The target was the probable selenium-dependent hydroxylase accessory protein YqeC from Tepidiphilus, and the binder was an 88-residue minibinder. Every structure and every outcome below was computed, not measured in an assay, so whether any of these designs really binds is unknown.

Target sequence: MEERTSALLEALDARRGILAAVGAGGKKTTLYQIFSAHPGRVALTTTTFITDFGPELGAEILIAPEDELEEKVRASRARKVAYATPSDKPGRVAAVSGERIARLHHEGRFDLTLVKADGARSRLLKAPAPHEPNLPEATDTVLLILSLQALGRPLSETIAHRPERVSALTGRALGEPVAIPDFVALYTHENGLLQGTSGKRAIPVLNMIDEDRLLSAARAIAEATLTACPRFERFVLTSLRRPGYLVEVVRR
Starting binder sequence: GKPPLPTSKQVQQVVRLLRKANGDLDAMFQIVKDFMKKNGLEDAEALFDEMENKLLADDPEAAGDLSEEDKQLAKNLKEVREMFRAAQ

Modelled complex:
């Protein structure tokens, strides 16, 4: 007998497989919402250094060197597991290789494995460096996340990670207010959030639609993005302020 | 074809070496250069990005946990990154 799948899991194609988050503007929050909502056996891990997993996850937390980690994850019977390797900096954990993540997904019998695949320095927007993301090859679905809270704010290091790269991709000058076409460019440019995702399902996510008055701008971004990029079947609008995290799914 | 990316173990190793030389930009530059050569790393930008990922907060709640030593190290590493960019 199958459990009901939440609307969020359906929208993000997050029932099974390896799902990674790239971009900025609430990657941690988005992954945590999926993790919490999923009815099955779910893992959360990372391919880069991140802040320690918090107790709010309600997960068995496994931090060990990769050779010990594999045994611990395989032996675990918890529904919710967060795993990583140790960092010598307090309060941080270190990466698990993409090959190990794929192996642990299968051998750990996880329904879903969630991966944080790049850093964003707590910013609202991002353009990747050429080496980013560090995406497991076996990744099935990539969430491309930006925050609507950047709209109208001057393009700078305050709101964007790698603002010079954002400027190059979008044509928006540093210091000028971020506009709807800039979001569309970041989602659709081959060197934007799509970088490194060839052959995988990509789902654009616009986060922090925290008030009803923001919906028209969010829908304009979503509609233009779907028009510009045939790879996208849907565009997902999210907010921590809404029950179930999901605001709307925009389809072509 | 892509250059190998640094592992977390390699990043932690080089950061430990850099802490001992923190404040001496020329020594830090040489440490990074020698480390890359010894480990077959060709992408300096990737290495600097992963060192920053290790040292700096990735989200707002963690930003207040950064020690003064790590703030200074991250600041000095920005300068060393510029020295690598200037050197090609």
């Amino acid at each position: 007998m199958e459990e009901r799948t939440s609307a969020l899991l359906e929208a993000l194609d997050a029932r099974r497989g390896i799902l990674a988050a790239v971009g900025a503007g609430g990657k941690k929050t988005t992954l945590y919402q999926i993790f919490s909502a999923h009815p099955g056996r779910v893992a959360l891990t990372t391919t880069t250094f991140i802040t320690d997993f918090g107790p709010e996850l309600g997960a068995e937390i496994l931090i060990a060197p990769e050779d010990e980690l594999e045994e611990k994850v395989r032996a675990s019977r918890a529904r919710k597991v967060a795993y990583a390797t140790p960092s010598d900096k307090p309060g941080r954990v270190a990466a698990v290789s993409g090959e190990r993540i794929a192996r642990l997904h299968h051998e750990g019998r996880f329904d879903l494995t969630l991966v944080k695949a790049d850093g964003a320095r707590s910013r609202l927007l991002k353009a990747p460096a050429p080496h980013e993301p560090n995406l497991p090859e076996a990744t099935d679905t990539v969430l491309l996340i930006l925050s609507l809270q950047a709209l109208g704010r001057p393009l700078s290091e305050t709101i964007a990670h790698r603002p010079e790269r954002v400027s190059a991709l979008t044509g928006r000058a540093l210091g000028e207010p971020v506009a709807i076409p800039d979001f569309v460019a970041l989602y659709t440019h081959e060197n934007g959030l799509l970088q490194g995702t060839s052959g995988k399902r990509a789902i654009p996510v616009l986060n922090m639609i925290d008030e009803d008055r923001l919906l028209s701008a969010a829908r304009a971004i979503a509609e233009a993005t779907l028009t510009a990029c045939p790879r996208f079947e849907r565009f997902v609008l999210t907010s921590l302020r809404r029950p179930g995290y999901l605001v709307e799914v925009v389809r072509r | 074809g892509k250059p190998p990316l640094p592992t977390s173990k390699q990043v932690q190793q080089v950061v430990r070496l850099l802490r001992k030389a923190n404040g001496d930009l020329d020594a830090m530059f040489q440490i990074v250069k020698d480390f890359m050569k010894k480990n077959g790393l060709e992408d300096a930008e990737a290495l600097f990005d992963e060192m920053e990922n290790k040292l700096l907060a990735d989200d707002p709640e963690a930003a207040g946990d950064l020690s003064e030593e790590d703030k200074q190290l991250a600041k000095n590493l920005k300068e060393v990154r510029e020295m690598f960019r200037a050197a090609q």

The site on the target was built mostly from loops. It was rich in positive charge, with K28, K89, R92, R121, R123 and R162, and it also held two acids, D88 and E132. F49 offered an aromatic surface, and H131 lay beside E132.

The starting binder met this site in three stretches. On its helix 1, S8, V11 and Q12 packed against the target's F49, while R16 formed a salt bridge with D88. On helix 3, A46 and D49 packed on H131, D49 paired with R162, E52 paired with R121, and N53 and K54 covered F49. In the loop that follows, L56 bonded to R92 through its backbone, D58 paired with K116, and D59 paired with K28.

Round 1 combined three swaps: D to K at position 26, K to A at position 54 and D to E at position 58. The variant was predicted likely to bind the target more avidly than the best design so far, and it was carried forward. Position 26, on helix 2, had no steady contact before or after. K54 had packed on F49 and paired with D88; A54 kept only the packing. E58 held the salt bridge to K116 and added contacts with I50 and T51, but lost D58's bonds to A120 and S122. With salt bridges from E52 and D59 also gone, the contacts did not clearly explain the gain.

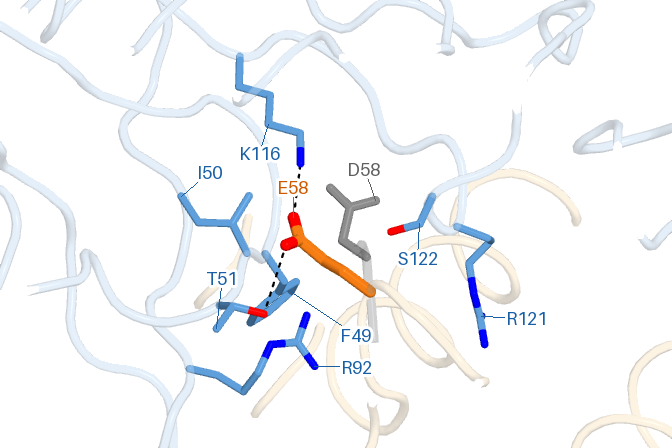
D to E at position 58, with the old side chain in gray, the new one in orange and target residues including I50, T51, K116 and S122 in blue. Each close-up shows one of several predicted models, with close polar atoms joined by dashes; the text counts only contacts that most of the models share.

Round 2 paired L to W at position 56 with E to Q at position 58. In the prediction, the change seemed to hurt badly, and the best design so far stayed as it was. L56 had bonded to R92 through its backbone and packed on R121, while E58 had paired with K116. The model could not place the variant reliably, so its new contacts could not be read. A likely factor was the loss of negative charge beside K116, though the bulk of W56 may have mattered as much.

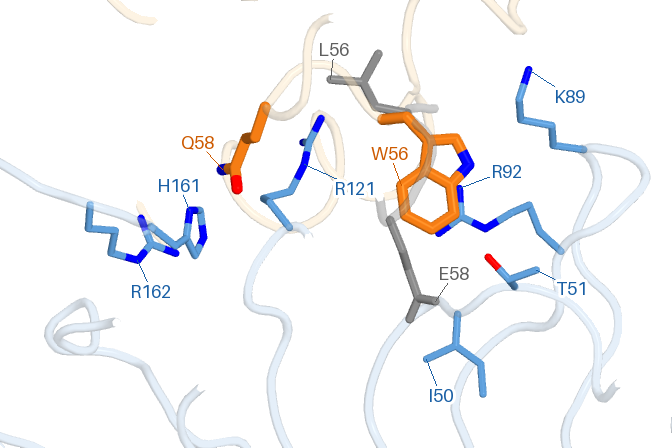
L to W at position 56 and E to Q at position 58, laid onto the earlier design's pose near I50, T51, R92 and R121.

Round 3 joined Q to R at position 12 with the same E to Q at position 58. Per the run, the pair appeared to compromise predicted binding severely, and it was not kept. Q12, on helix 1, had packed on F49, S87 and D88 and bonded to the backbone of P86 and D88. Again no dependable pose emerged. Q58 lacked the charge that had faced K116, which may have contributed, but the swap at position 12 was not tested alone.

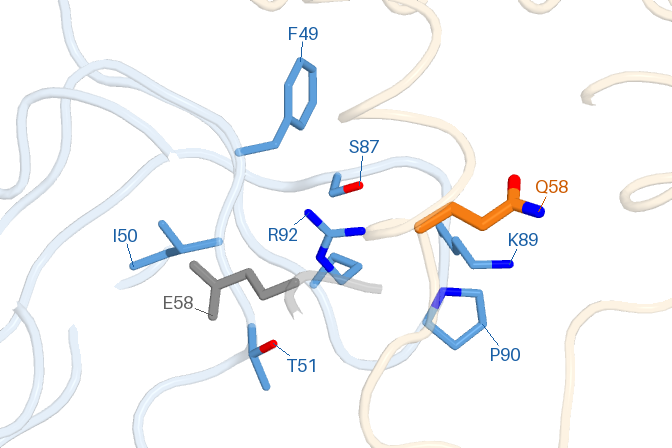
E to Q at position 58, laid onto the earlier design's pose near I50, T51 and K89.

Round 4 changed two neighboring loop acids, E to T at position 58 and D to S at position 59. Compared with the best design so far, the pair produced much looser predicted binding, and it was dropped. E58 had paired with K116 and bonded to T51; D59 had packed on S122. Both replacements were polar but uncharged, and losing two acids in a positively charged region probably weakened the attraction. The variant's own contacts were too uncertain to describe.

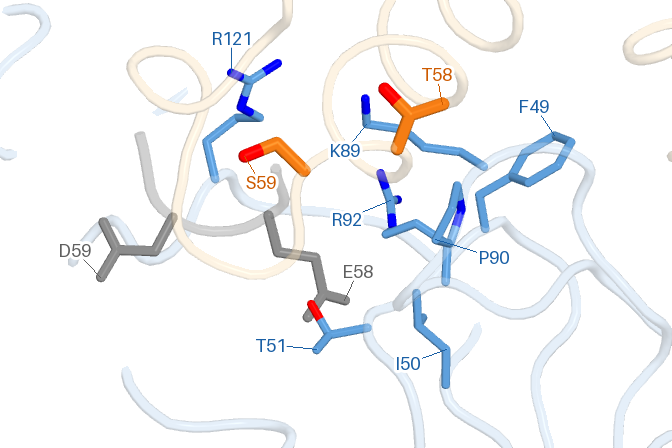
E to T at position 58 and D to S at position 59, laid onto the earlier design's pose near I50, T51, R92 and R121.

Round 5 put S to I at position 8 together with E to V at position 50. The variant was predicted likely to bind the target far less avidly than the best design so far, which remained in place. S8 had packed on F49 and bonded to the backbone of A95, whereas E50 had only grazed T48 and F49. Isoleucine cannot make the hydrogen bond that serine's side chain made, a plausible cost, though the model gave no trustworthy pose to confirm it.

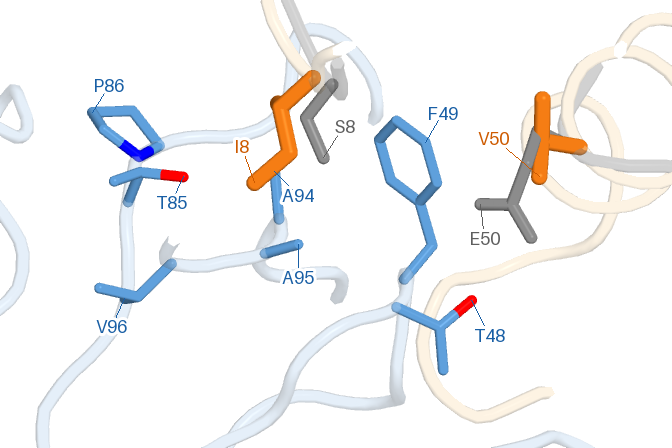
S to I at position 8 and E to V at position 50, laid onto the earlier design's pose near T48, F49 and A95.

Round 6 made three swaps: E to H at position 50, A to F at position 54 and E to D at position 58. Taken together, the change seemed to do nothing to predicted binding, and the best design so far was retained. H50 touched the target as lightly as E50 had. F54 packed on K89 as well as F49, and its backbone bonded to R92. D58 kept the salt bridge to K116 and regained bonds to A120 and S122, but gave up I50 and T51. L56 meanwhile lost its contacts with R92 and R121, so gains and losses may have roughly cancelled.

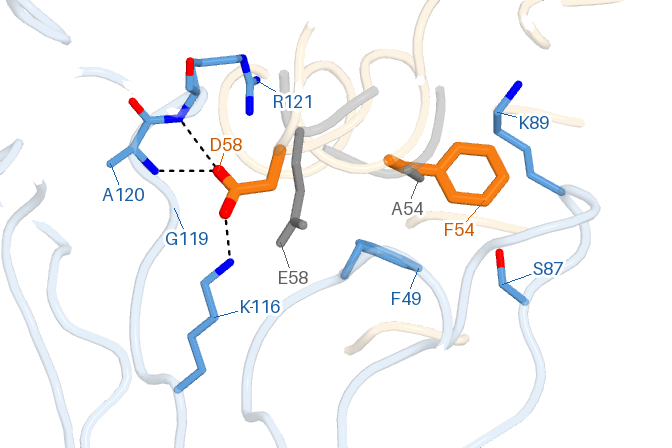
A to F at position 54 and E to D at position 58, near F49, K89, K116 and A120.

Round 7 brought A to Q at position 46, L to V at position 56 and P to G at position 60. Per the run, the set appeared to compromise predicted binding heavily, and it was set aside. Q46 still packed on H131, and V56 kept L56's contacts with R92 and R121. G60 exchanged packing on R121 for a backbone bond to S122. Elsewhere, E58 lost its bond to T51 and D59 its packing on S122. These modest shifts did not account for so large a drop.

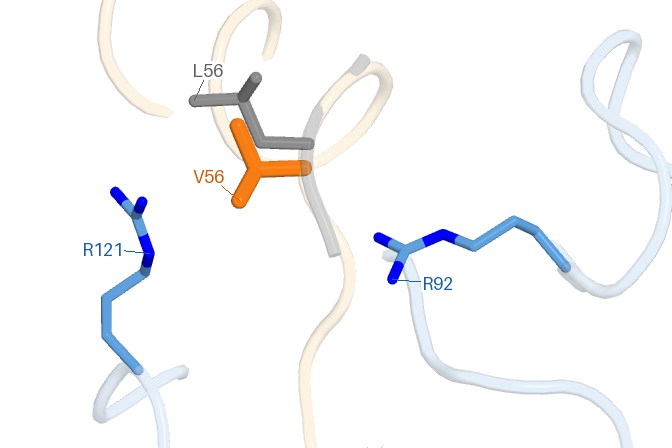
L to V at position 56, near R92 and R121.

Round 8 coupled E to A at position 58 with P to Y at position 60. Compared with the best design so far, the pair produced far looser predicted binding, and it was not adopted. E58 had supplied the salt bridge to K116, and P60, at the start of helix 4, had packed on R121. Alanine has neither charge nor hydrogen-bonding group in its side chain, so losing the acid probably hurt. With no reliable pose, the effect of Y60 stayed open.

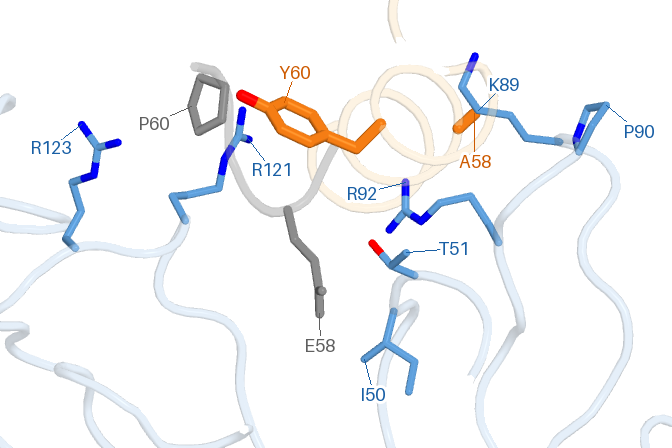
E to A at position 58 and P to Y at position 60, laid onto the earlier design's pose near I50, T51, R121 and R123.

Round 9 combined K to E at position 2, R to Q at position 16 and E to G at position 61. The variant was predicted likely to bind the target far less avidly than the best design so far, so nothing was carried forward. K2 had made only slight contact around H131, and E2 made none that lasted. R16 had paired with D88, while Q16 merely brushed it. E61 had paired with R123, and G61 reached nothing. The loss of two salt bridges offers a reasonable explanation.

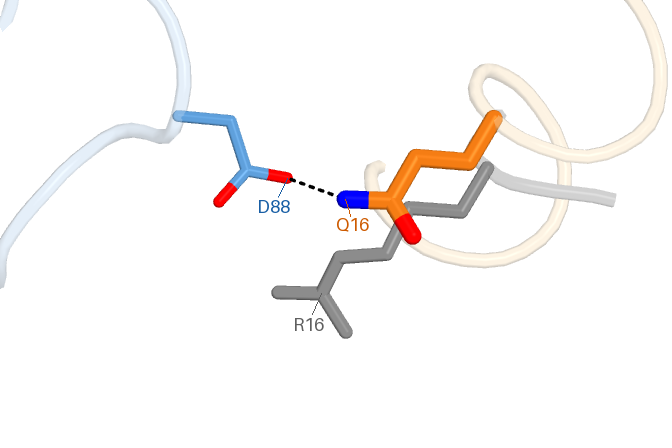
R to Q at position 16, near D88.

Round 10 matched A to L at position 46 with D to Y at position 49, both on helix 3. In the prediction, the change seemed to hurt greatly, and the best design so far stood. L46 still packed on H131 and added a backbone bond to it. Y49 packed on A129, H131 and E132 and bonded to E132, but D49's salt bridge with R162 was gone. Tyrosine brought more surface without the negative charge that R162 favors, which may be why the extra packing did not compensate.

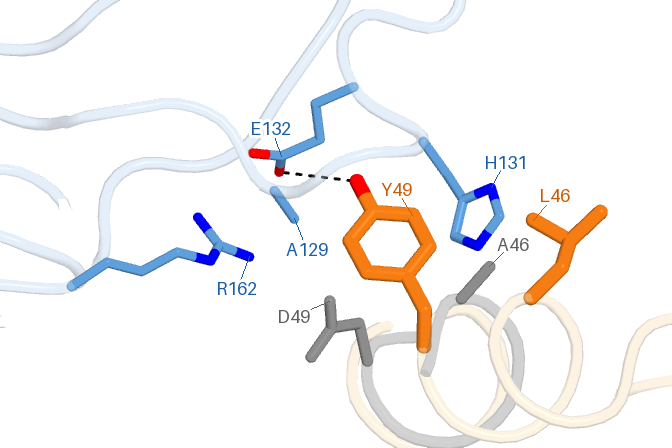
A to L at position 46 and D to Y at position 49, near A129, H131, E132 and R162.

Round 11 joined D to P at position 49 with E to Q at position 50. Per the run, the pair appeared to compromise predicted binding severely, and it was rejected. D49 had bonded to H131 and paired with R162; E50 had made only light contact with T48 and F49. Proline carries no charge to offer R162, a probable part of the loss. The pose was too uncertain to show more.

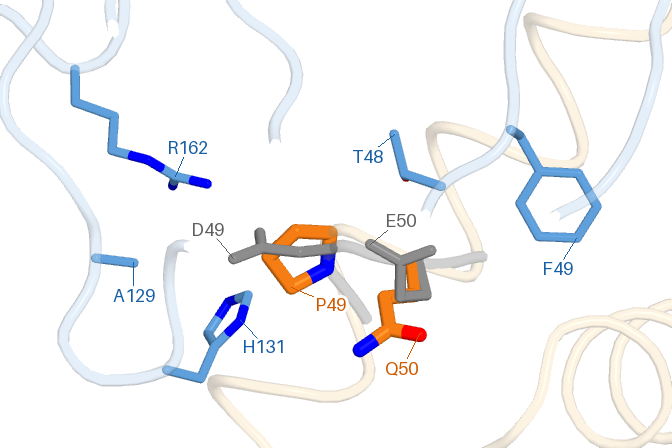
D to P at position 49 and E to Q at position 50, laid onto the earlier design's pose near T48, F49, H131 and R162.

Round 12 assembled R to Y at position 16, E to W at position 50 and D to N at position 59. Compared with the best design so far, the trio produced much looser predicted binding, and it was discarded. R16 had paired with D88, E50 had scarcely touched the target, and D59 had packed on S122. Y16 could not replace the positive charge facing D88, a likely weakness, but no firm pose was available to separate the three effects.

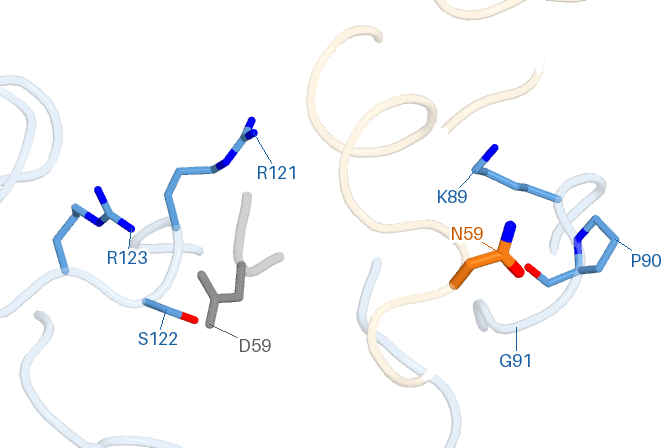
D to N at position 59, laid onto the earlier design's pose near G91, R121, S122 and R123.

Round 13 set D to Q at position 43 beside A to L at position 46. The variant was predicted likely to bind the target far less avidly than the best design so far, which was kept. D43 had made slight contact with H131, and A46 had packed on it. Leucine is bulkier than alanine and may have crowded that spot, but the model settled on no clear pose, and the two swaps were not separated.

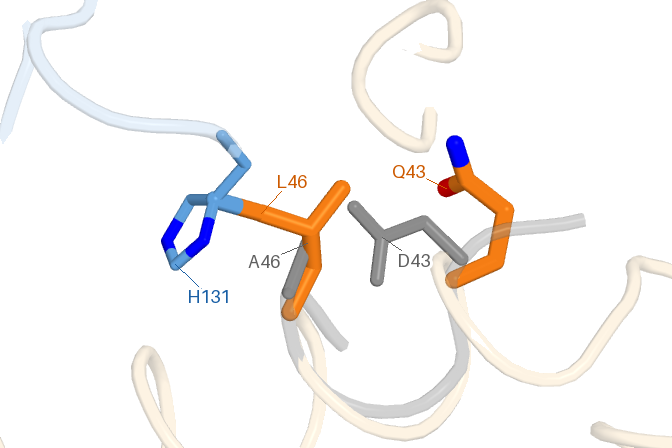
D to Q at position 43 and A to L at position 46, near H131.

Round 14 paired R to E at position 19 with E to D at position 58. In the prediction, the change seemed to help, and the variant became the best design so far. R19, on helix 1, had no steady contact; E19 formed a salt bridge with K89. D58 kept its contacts with I50, T51 and K116 and added a backbone bond to S122, while L56 lost its bond to R92 and its packing on R121. The new pairing of opposite charges at position 19 is a plausible source of the gain, though the two swaps came together.

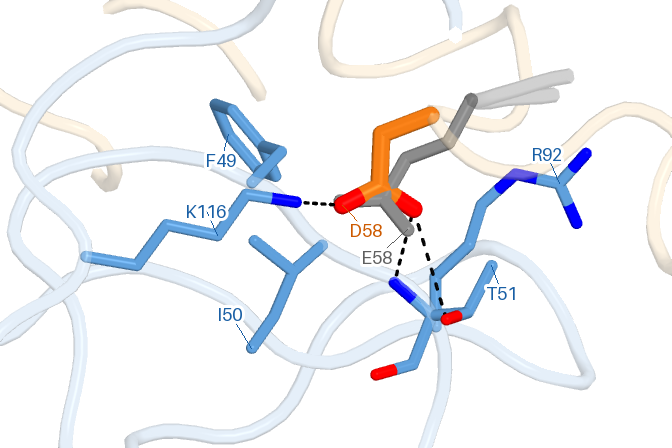
E to D at position 58, near I50, T51, R92 and K116.

Round 15 combined N to K at position 22 with L to G at position 56. Per the run, the pair appeared to boost predicted binding, and it was carried forward. Position 22 had no steady contact before or after. L56 had by then only skimmed R92 and R121, and G56 skimmed R92 alone, so little was given up there. N53 gained a backbone bond to R92, and D59 packed on R121, but D58 lost its contacts with I50 and T51. The contacts left the improvement only partly explained.

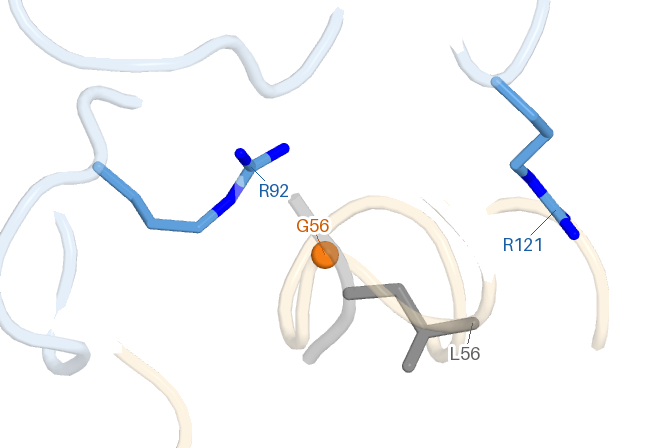
L to G at position 56, near R92 and R121.

The round 15 design was the overall best, with predicted binding far better than that of the starting design. It differed from the start by R19E, N22K, D26K, K54A and L56G, position 58 having returned to D.

Final binder sequence: GKPPLPTSKQVQQVVRLLEKAKGDLKAMFQIVKDFMKKNGLEDAEALFDEMENALGADDPEAAGDLSEEDKQLAKNLKEVREMFRAAQ

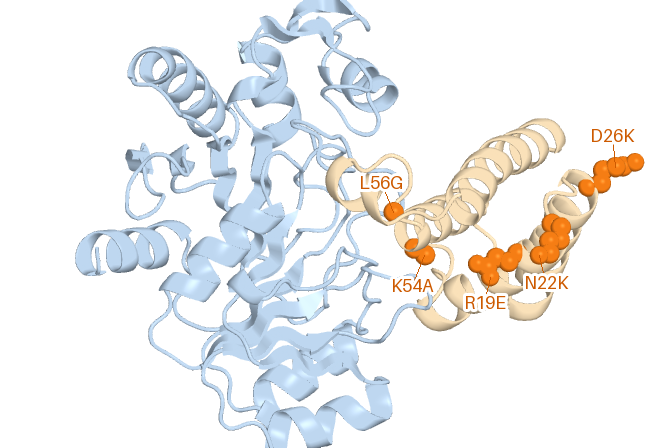
The whole final complex, with the target in pale blue, the binder in pale orange and the side chains that differ from the start as orange spheres.

The predictions favored a binder that answers this site charge for charge. In the final model, R16 paired with D88, E19 and D70 with K89, D49 with R162, and E52 with R121. Both uncharged replacements at position 16 and both at position 49 fell in variants that did far worse, though always alongside other swaps. Position 58 called for an acid: D and E each appeared in designs that held up, while Q, T and A appeared only in ones that failed. That acid met K116 in several models, though not among the final contacts. D59 also seemed worth keeping, since neither S nor N came through.

Against F49, the predictions favored the small S8 together with V11, Q12, N53 and A54. Position 54 was tolerant, as F there was part of a neutral set. Near H131, small A46 was the safer choice, because Q and L occurred only in poor variants. Position 56 needed no large side chain: G was accepted, while W and V came in failing combinations. What to avoid, as far as these mixed swaps can show, is stripping charge from the salt-bridging positions or adding bulk at position 46.